Designing a minibinder against a Mesorhizobium DUF2283 protein

How do you cover a surface that mixes greasy side chains, charged groups and strand backbone able to form hydrogen bonds? Each needs a different kind of partner, and one small fold must supply them together. This is the problem posed by the DUF2283 domain-containing protein of Mesorhizobium sp. 131-2-5.

The target sequence, possibly one domain of that protein, is: MGEAIKHKNKAAPFVPTEIHVGTAADDTGVIGVLSIHTTEGLVEIALDLHSADAIVSAVHEIRSKLEPTGP

The starting minibinder, 80 residues long, is: SERRERILRAVKELVELIKAEFGLNADVEVEPIELSDDAFYPKRVYVEPVYDDNGKVRAIRIILEDENGNTATLLIRLKD

Modelled complex:
Amino acid sequence: MGEAIKHKNKAAPFVPTEIHVGTAADDTGVIGVLSIHTTEGLVEIALDLHSADAIVSAVHEIRSKLEPTGP
Amino acid sequence: SERRERILRAVKELVELIKAEFGLNADVEVEPIELSDDAFYPKRVYVEPVYDDNGKVRAIRIILEDENGNTATLLIRLKD
Repeated sequence: MGEAIKHKNKAAPFVPTEIHVGTAADDTGVIGVLSIHTTEGLVEIALDLHSADAIVSAVHEIRSKLEPTGP
Repeated sequence: SERRERILRAVKELVELIKAEFGLNADVEVEPIELSDDAFYPKRVYVEPVYDDNGKVRAIRIILEDENGNTATLLIRLKD
């Protein structure tokens, strides 16, 4: 019924070349910002504490899975 | 503010991870950033490996999903 467009924005992945992080103010107060320069242009990601922590956790998780370099 | 500092700390930790593991240029802006109307507000974050033709991991894909199910996907190559 409303499922015909569940994947409506399957854009090609952005390839980051440079990342700037900082803060901005919005209606809710201070938020985090990832300003990502990509091969396709500038992508801006707005983060609250929850989503910022989620990204950090996800990167830590995949790093530990990819190639354990030791022992 | 305390909220600003906590957000900055989390984001800075992400930046340092990306620099160390993936070799990307990254820094922290001291001045507030002006956020455009097209900014993406993720609710969920997924990370998955990307394999080359030999089955070796060459990159990671970070998938950001907003509350409506729209996604933004970042492809970050592993550091040589």

All structures and binding outcomes here are computed predictions, not experimental findings. Each variant is made from the best design so far, called the baseline, and its changes are kept only if it improves on that design. Target residues are always marked as such, and all others belong to the binder.

Arg4 and Ile18, in the binder's helix, touch target Val30 and Ile19 respectively, while strand residue Leu74 meets target Ile36. After p.Arg4Leu, p.Ile18Val and p.Leu74Asp, how well does the design bind? Less well, the prediction says, and no reliable complex emerges. Burying aspartate against a hydrophobic side chain is a plausible cause, though it is not tested alone.

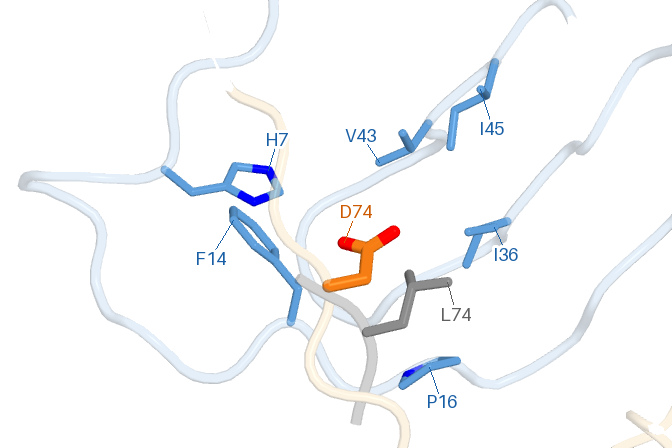
The p.Leu74Asp site is shown with target Pro16, Ile36 and Ile45, the old side chain in gray, the new in orange and target residues in blue. Only one of the repeated predictions is pictured each time, with dashes for its possible hydrogen bonds; only those that persist from model to model count as bonds in the text.

Helical Leu14 lies against target Leu34, Ile55 and Val56. In the following loop, Asp27 hydrogen-bonds to target Ile19, His20 and Val21, and Val28 grazes target Val21. What would you expect p.Leu14Ile, p.Asp27Asn and p.Val28Ile to do to binding? The predicted effect is negligible. Ile14 meets target Ala52, Ile55 and Val56, while Asn27 bonds to target Glu18 and Ile19, apparently an even trade.

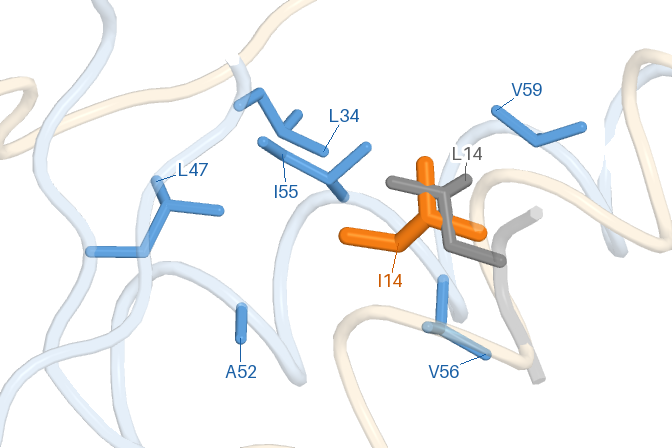
The p.Leu14Ile change appears among target Leu34, Ala52, Ile55 and Val56.

Helical Glu13 touches target Val56 and hydrogen-bonds to target His60, while loop residue Ala26 rests on target Ile19. Is p.Glu13Met with p.Ala26Glu harmful or helpful? Harmful, by prediction, with no dependable placement of the binder. Losing a hydrogen bond or pushing a charge against isoleucine could each be responsible.

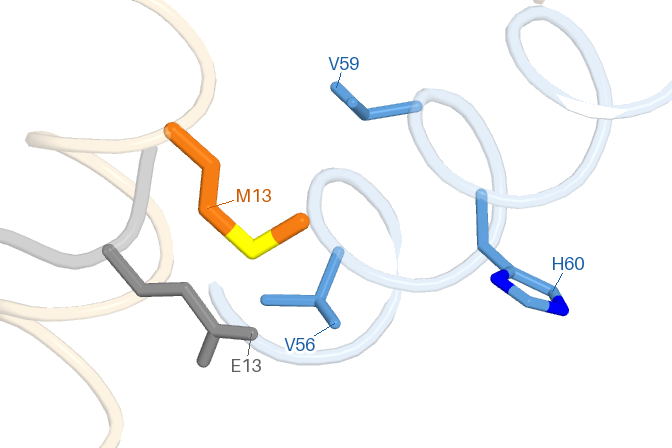
Here p.Glu13Met is drawn with target Val56, Val59 and His60.

Helical Ala10 skims target Ala52, Asp53 and Val56. In the loops, Leu35 contacts target Val33 and Glu44, and Asn68 has no lasting partner. Would a variant with p.Ala10Lys, p.Leu35Ile and p.Asn68Lys bind better or worse than the baseline? Neither, as computed. Ile35 meets target Ala24, Val33 and Ala46, and Lys10 forms a salt bridge with target Asp53, which may only repay the cost of shedding water.

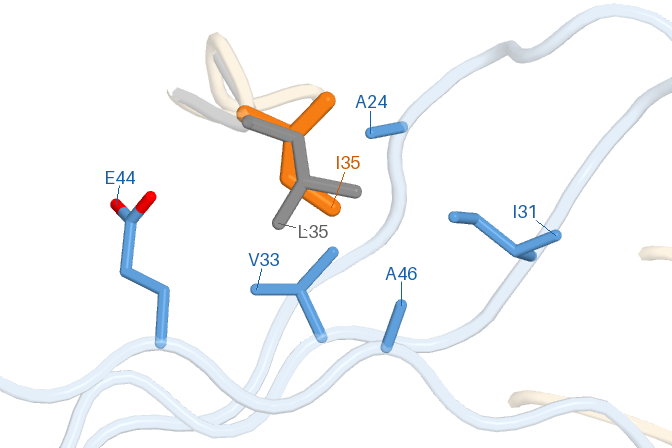
Target Ala24, Val33, Glu44 and Ala46 are shown around p.Leu35Ile.

Strand residue Leu75 touches target Pro13 and Val15 and pairs with the backbone of target Phe14. If the baseline acquires p.Leu75Ile, plus p.Ala10Val and p.Asn68Glu at the positions just described, which way does binding move? It is predicted to stay flat. Val10 meets target Ala52, and Ile75 loses target Val15 but keeps the backbone bond, which may matter more.

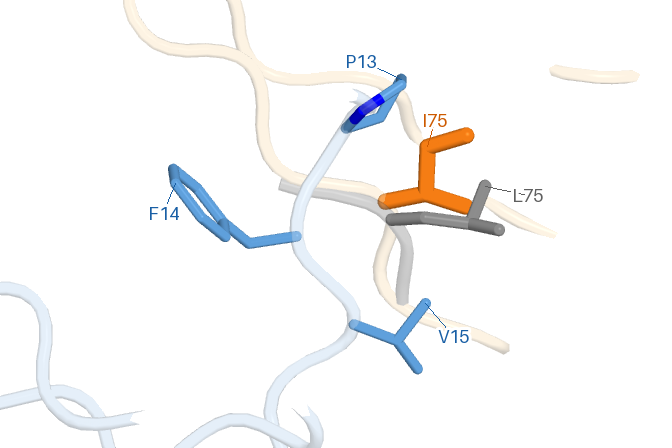
The p.Leu75Ile change lies alongside target Pro13, Phe14 and Val15.

Along the helix, Glu13 bonds to target His60, Leu14 sits among target Leu34, Ile55 and Val56, and Glu21 pairs with the charge of target Arg63. After p.Glu13Tyr, p.Leu14Lys and p.Glu21His, how well does the design bind? Predicted binding falls, and the bound arrangement is uncertain. Lysine in a hydrophobic patch is a suspect, but so is the loss of the glutamates.

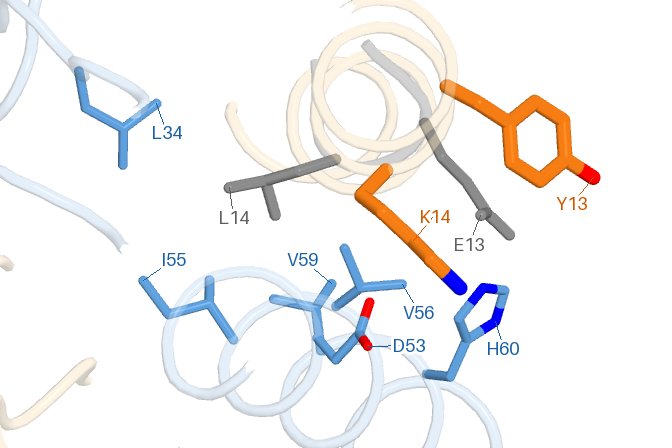
The p.Leu14Lys and p.Glu13Tyr changes are laid onto the baseline's pose near target Leu34, Ile55, Val56 and His60.

Helical Arg3 brushes target Val30, strand residue Pro49 brushes target Ile62, and Asp27 makes backbone bonds to target Ile19 and Val21. What would you expect from p.Arg3Tyr, p.Asp27Pro and p.Pro49Arg? A large predicted weakening, with no trustworthy structure. Proline lacks a backbone amide hydrogen, so it probably disrupts the pairing at position 27, although the other changes may contribute.

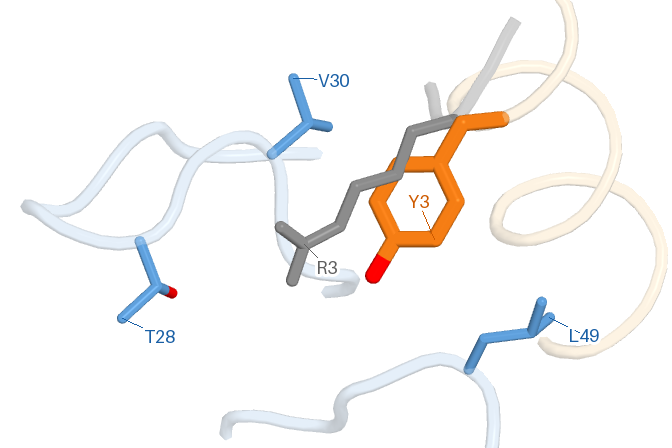
This view shows p.Arg3Tyr with target Thr28, Val30 and Leu49.

In the loop, Asn25 pairs with the backbone of target Ile19, and Ile33 with that of target Thr23 while touching target Gly22 and Val33. Are p.Asn25Lys and p.Ile33Val, with p.Arg3Leu beside target Val30, harmful or helpful? Neither, the prediction suggests. Leu3 reaches target Leu49 and Lys25 touches target Glu18, while some helix contacts lapse. The backbone bonds survive, perhaps explaining the tolerance.

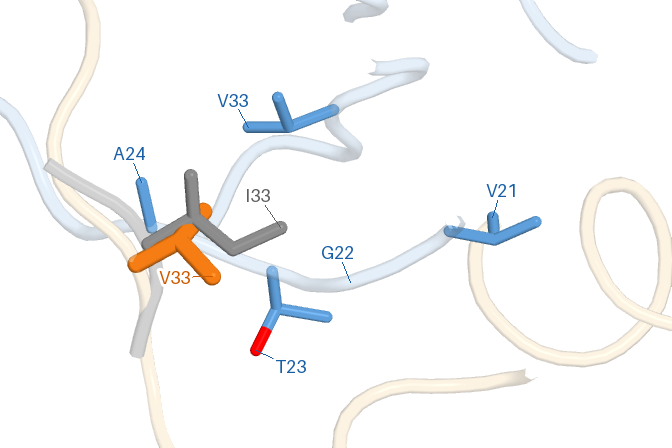
The p.Ile33Val change is drawn beside target Gly22, Thr23 and Val33.

Helical Leu17 leans on target Val59 and His60, and loop residue Ala39 on target Glu44. Would p.Leu17Lys with p.Ala39Gly bind better or worse than the baseline? Far worse, as modelled, and the binder has no convincing placement. Lysine may spoil hydrophobic packing, and glycine may loosen a loop that pairs with the target's backbone.

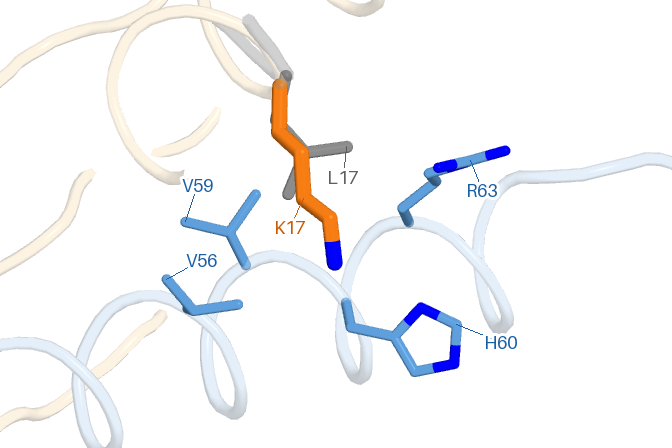
Target Val56, Val59, His60 and Arg63 appear around p.Leu17Lys.

Among the loop residues, Leu24 covers target Pro16, Thr17 and Ile19, Asn25 bonds to target Ile19, and Lys56 makes no persistent contact. With p.Leu24Ile, p.Asn25Asp and p.Lys56Arg, which way would binding move? Hardly anywhere, by prediction. Ile24 exchanges target Ile19 for target Glu18. Asp25 brings a like charge near that glutamate, yet keeps its backbone bond, which seems to suffice.

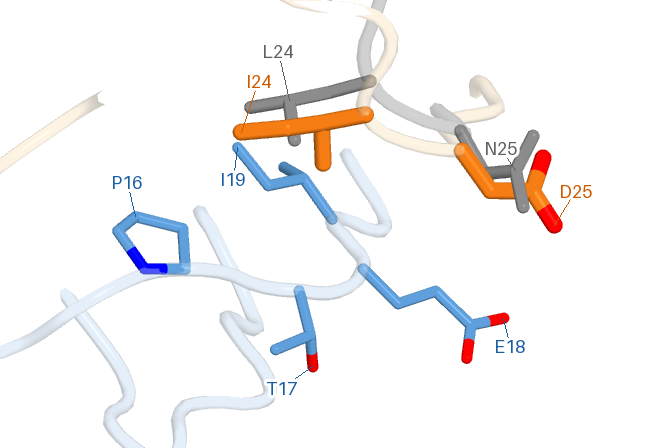
The p.Leu24Ile and p.Asn25Asp changes are shown along target Pro16 through Ile19.

After p.Lys56Arg alone, at that same unengaged loop position, how well does the design bind? About as well as before, in the model. Arginine keeps the positive charge and likewise finds no lasting partner.

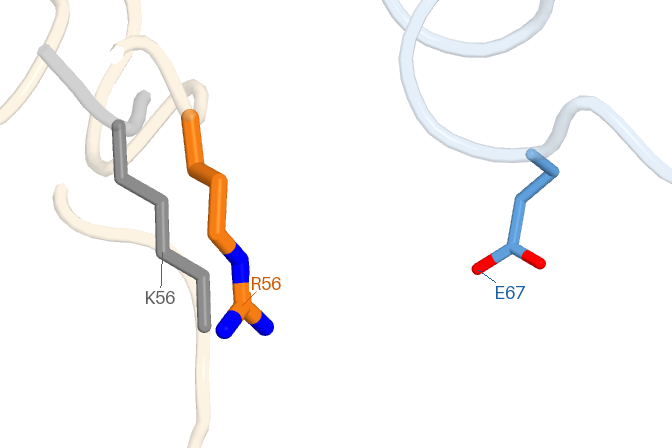
Here p.Lys56Arg is drawn with target Glu67.

Loop residues Ser36 and Pro42 respectively hydrogen-bond to target Glu44 and nestle against target Ile45 and Leu47. Strand residue Glu48 only grazes target Ile62. What would you expect p.Ser36Thr, p.Pro42Lys and p.Glu48Leu to do? They sharply weaken predicted binding, leaving no reliable complex. Replacing compact, rigid proline with a charged chain at a greasy surface is one likely contributor.

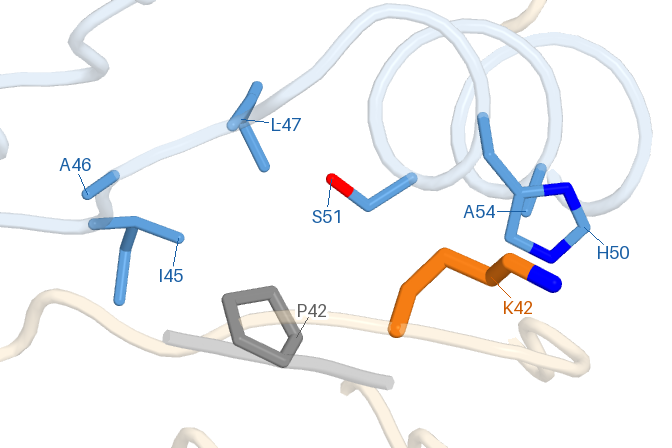
The p.Pro42Lys change is laid onto the baseline's pose near target Ile45, Leu47 and Ala54.

Is p.Glu48Gln alone, which removes the charge from the residue grazing target Ile62, harmful or helpful? Neither, as computed. Gln48 holds no steady contact, suggesting that this position contributes little directly.

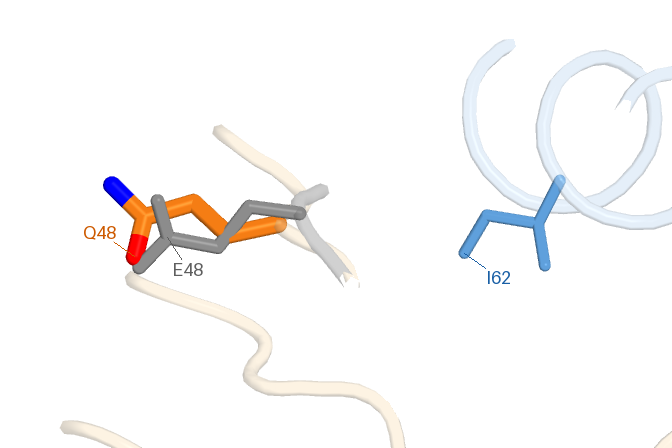
This view shows p.Glu48Gln with target Ile62.

Glu21 has its salt bridge to target Arg63, and Asp27 its bonds to target Ile19, His20 and Val21. Would p.Glu21Tyr with p.Asp27Asn bind better or worse than the baseline? The prediction is about the same. Tyr21 touches and hydrogen-bonds to target Arg63 and Glu67, plausibly replacing the bridge, while Asn27 preserves the backbone pairing.

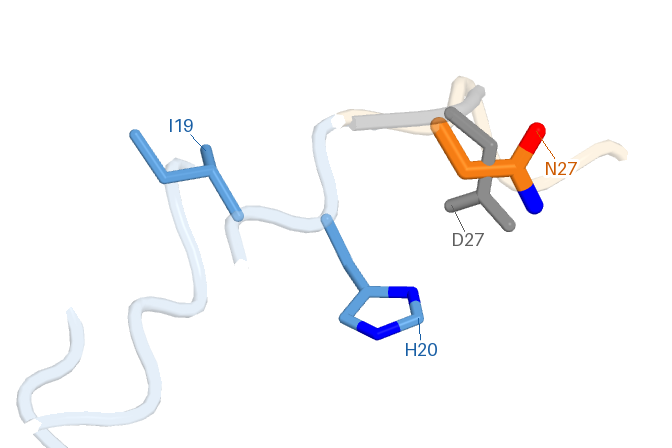
The p.Asp27Asn change appears beside target Ile19 and His20.

Arg3 skims target Val30, Leu17 meets target Val59 and His60, and strand residue Ile60 meets target Ile62. If the baseline acquires p.Arg3Ile, p.Leu17Val and p.Ile60Val, where does binding go? It stays level in the prediction. Ile3 reaches target Leu49, Val17 touches target Val59 and Arg63, and Val60 retains target Ile62. The smaller valines seem adequate.

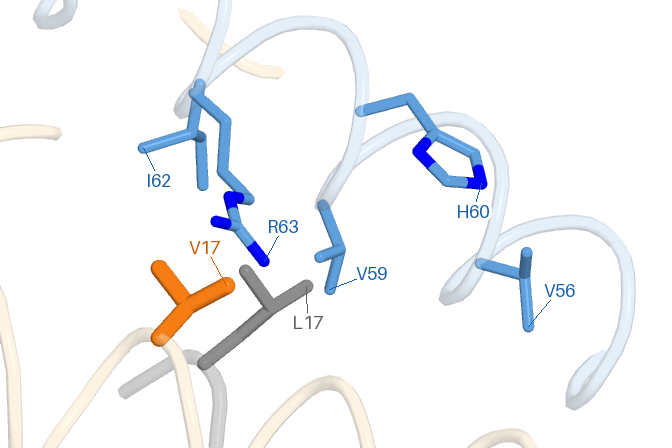
Target Val59, His60 and Arg63 are drawn around p.Leu17Val.

Ala72, in the binder's third strand, has no regular contact with the target. After p.Ala72Val, how well does the design bind? Better, by prediction, and this variant becomes the baseline. Val72 reaches target His7 and Phe14. Because the change stands alone, it earns the credit, probably by covering surface that alanine is too short to reach.

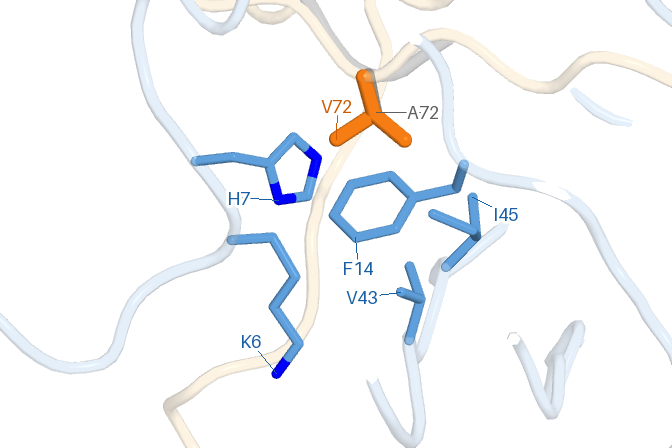
The p.Ala72Val change is shown with target His7, Phe14, Val43 and Ile45.

Helical Val11 touches target Val21, while Pro32 in the loop and Pro49 in the first strand just brush target Thr23 and Ile62 respectively. What would you expect p.Val11Met, p.Pro32Asp and p.Pro49Tyr to do? They strengthen predicted binding, and all are carried forward. Met11 extends among target Val21, Gly32, Val33, Leu34 and Leu47. Asp32 hydrogen-bonds to target Thr23, and Tyr49 bonds to target Glu61 while resting on target Lys65. Flexible methionine may fill a hydrophobic hollow, but its share cannot be separated from that of the polar contacts.

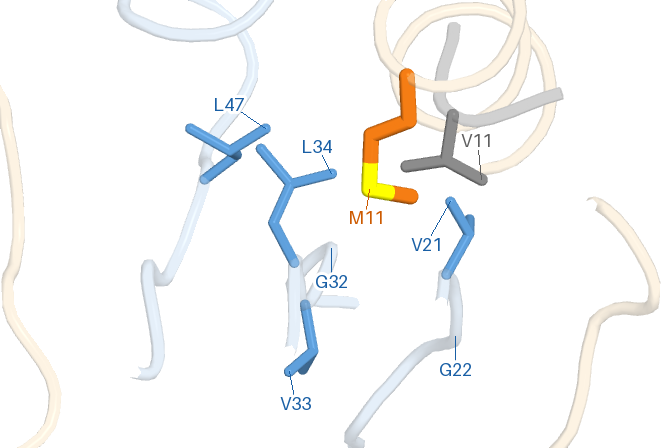
Here p.Val11Met sits among target Val21, Gly32, Val33, Leu34 and Leu47.

Leu17 now touches target Val59, Ile62 and Arg63, while Ala20, a helical turn along, has no steady partner. Is p.Leu17Val with p.Ala20Glu harmful or helpful? Helpful, as modelled, so both join the baseline. Val17 keeps target Val59 and Arg63, and Glu20 forms a salt bridge with that arginine. Since p.Leu17Val also appears in a neutral variant, the bridge is the likelier explanation, though it is not isolated.

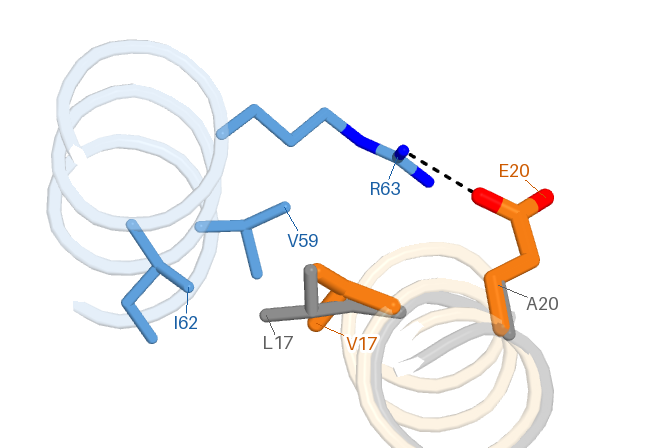
The p.Leu17Val and p.Ala20Glu changes are drawn with target Val59, Ile62 and Arg63.

Ile18 rests on target Ile19. Asn25 and Asp27 bond to that residue's backbone and now touch target Glu18 and His20 respectively. Would a variant with p.Ile18Leu, p.Asn25Lys and p.Asp27Asn bind better or worse than the baseline? Better, the prediction says, and all are kept. Leu18 eases away from target Ile19, Lys25 forms a salt bridge with target Glu18, and Asn27 restores a backbone bond to target Val21. These polar contacts may explain the gain, but both loop changes also occur in neutral variants, so any benefit seems to depend on the surrounding sequence.

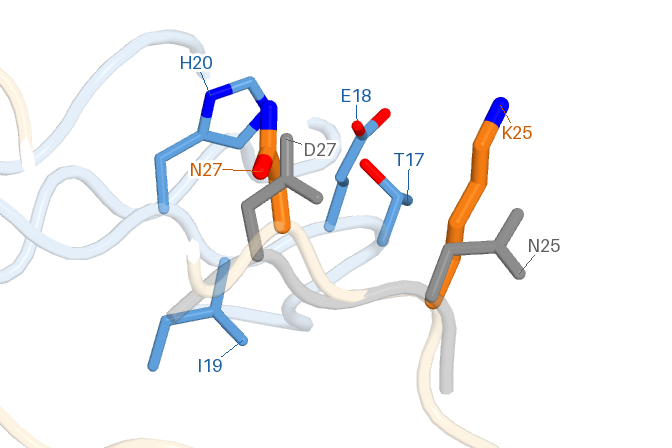
The p.Asp27Asn and p.Asn25Lys changes appear along target Thr17 through His20.

That variant is the best design overall, predicted to bind far better than the start, with a confidently modelled interface. It carries p.Val11Met, p.Leu17Val, p.Ile18Leu, p.Ala20Glu, p.Asn25Lys, p.Asp27Asn, p.Pro32Asp, p.Pro49Tyr and p.Ala72Val.

Its sequence is: SERRERILRAMKELVEVLKEEFGLKANVEVEDIELSDDAFYPKRVYVEYVYDDNGKVRAIRIILEDENGNTVTLLIRLKD

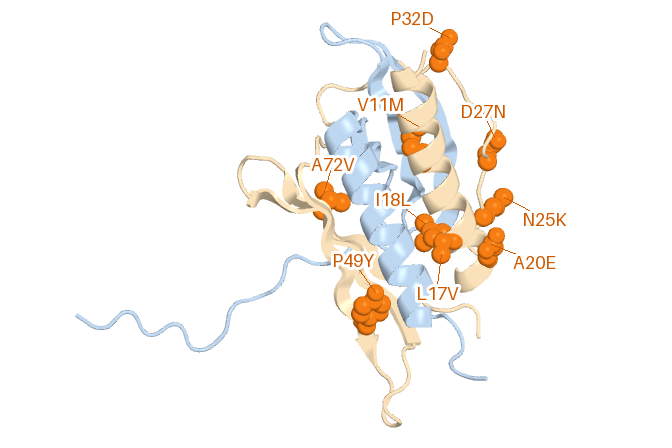
The whole final complex shows the target in pale blue and the binder in pale orange, with side chains that differ from the start as orange spheres.

What, then, does this target want? The predictions favor a hydrophobic center: a long, flexible side chain at binder position 11 reaching target Leu34 and Leu47, aliphatic ones at 14 and 17 against the target's helix, and Pro42 and Leu74 against its strands. Valine at 72, beside target Phe14, is the only gain traced to a single change.

Around that center, they favor backbone pairing from binder positions 25, 27, 31 and 33 to target Ile19, Val21 and Thr23, from Phe40 to target Glu44 and Ala46, and from Thr73 and Leu75 to target Phe14. Complementary polar groups accompany the improved combinations: Glu20 for target Arg63, Lys25 for target Glu18, Asp32 for target Thr23 and Tyr49 for target Glu61. Although the evidence comes from grouped changes, the predictions argue against proline at binder position 27 and against charges at 14, 17, 26, 42 or 74, where the target offers mostly hydrocarbon.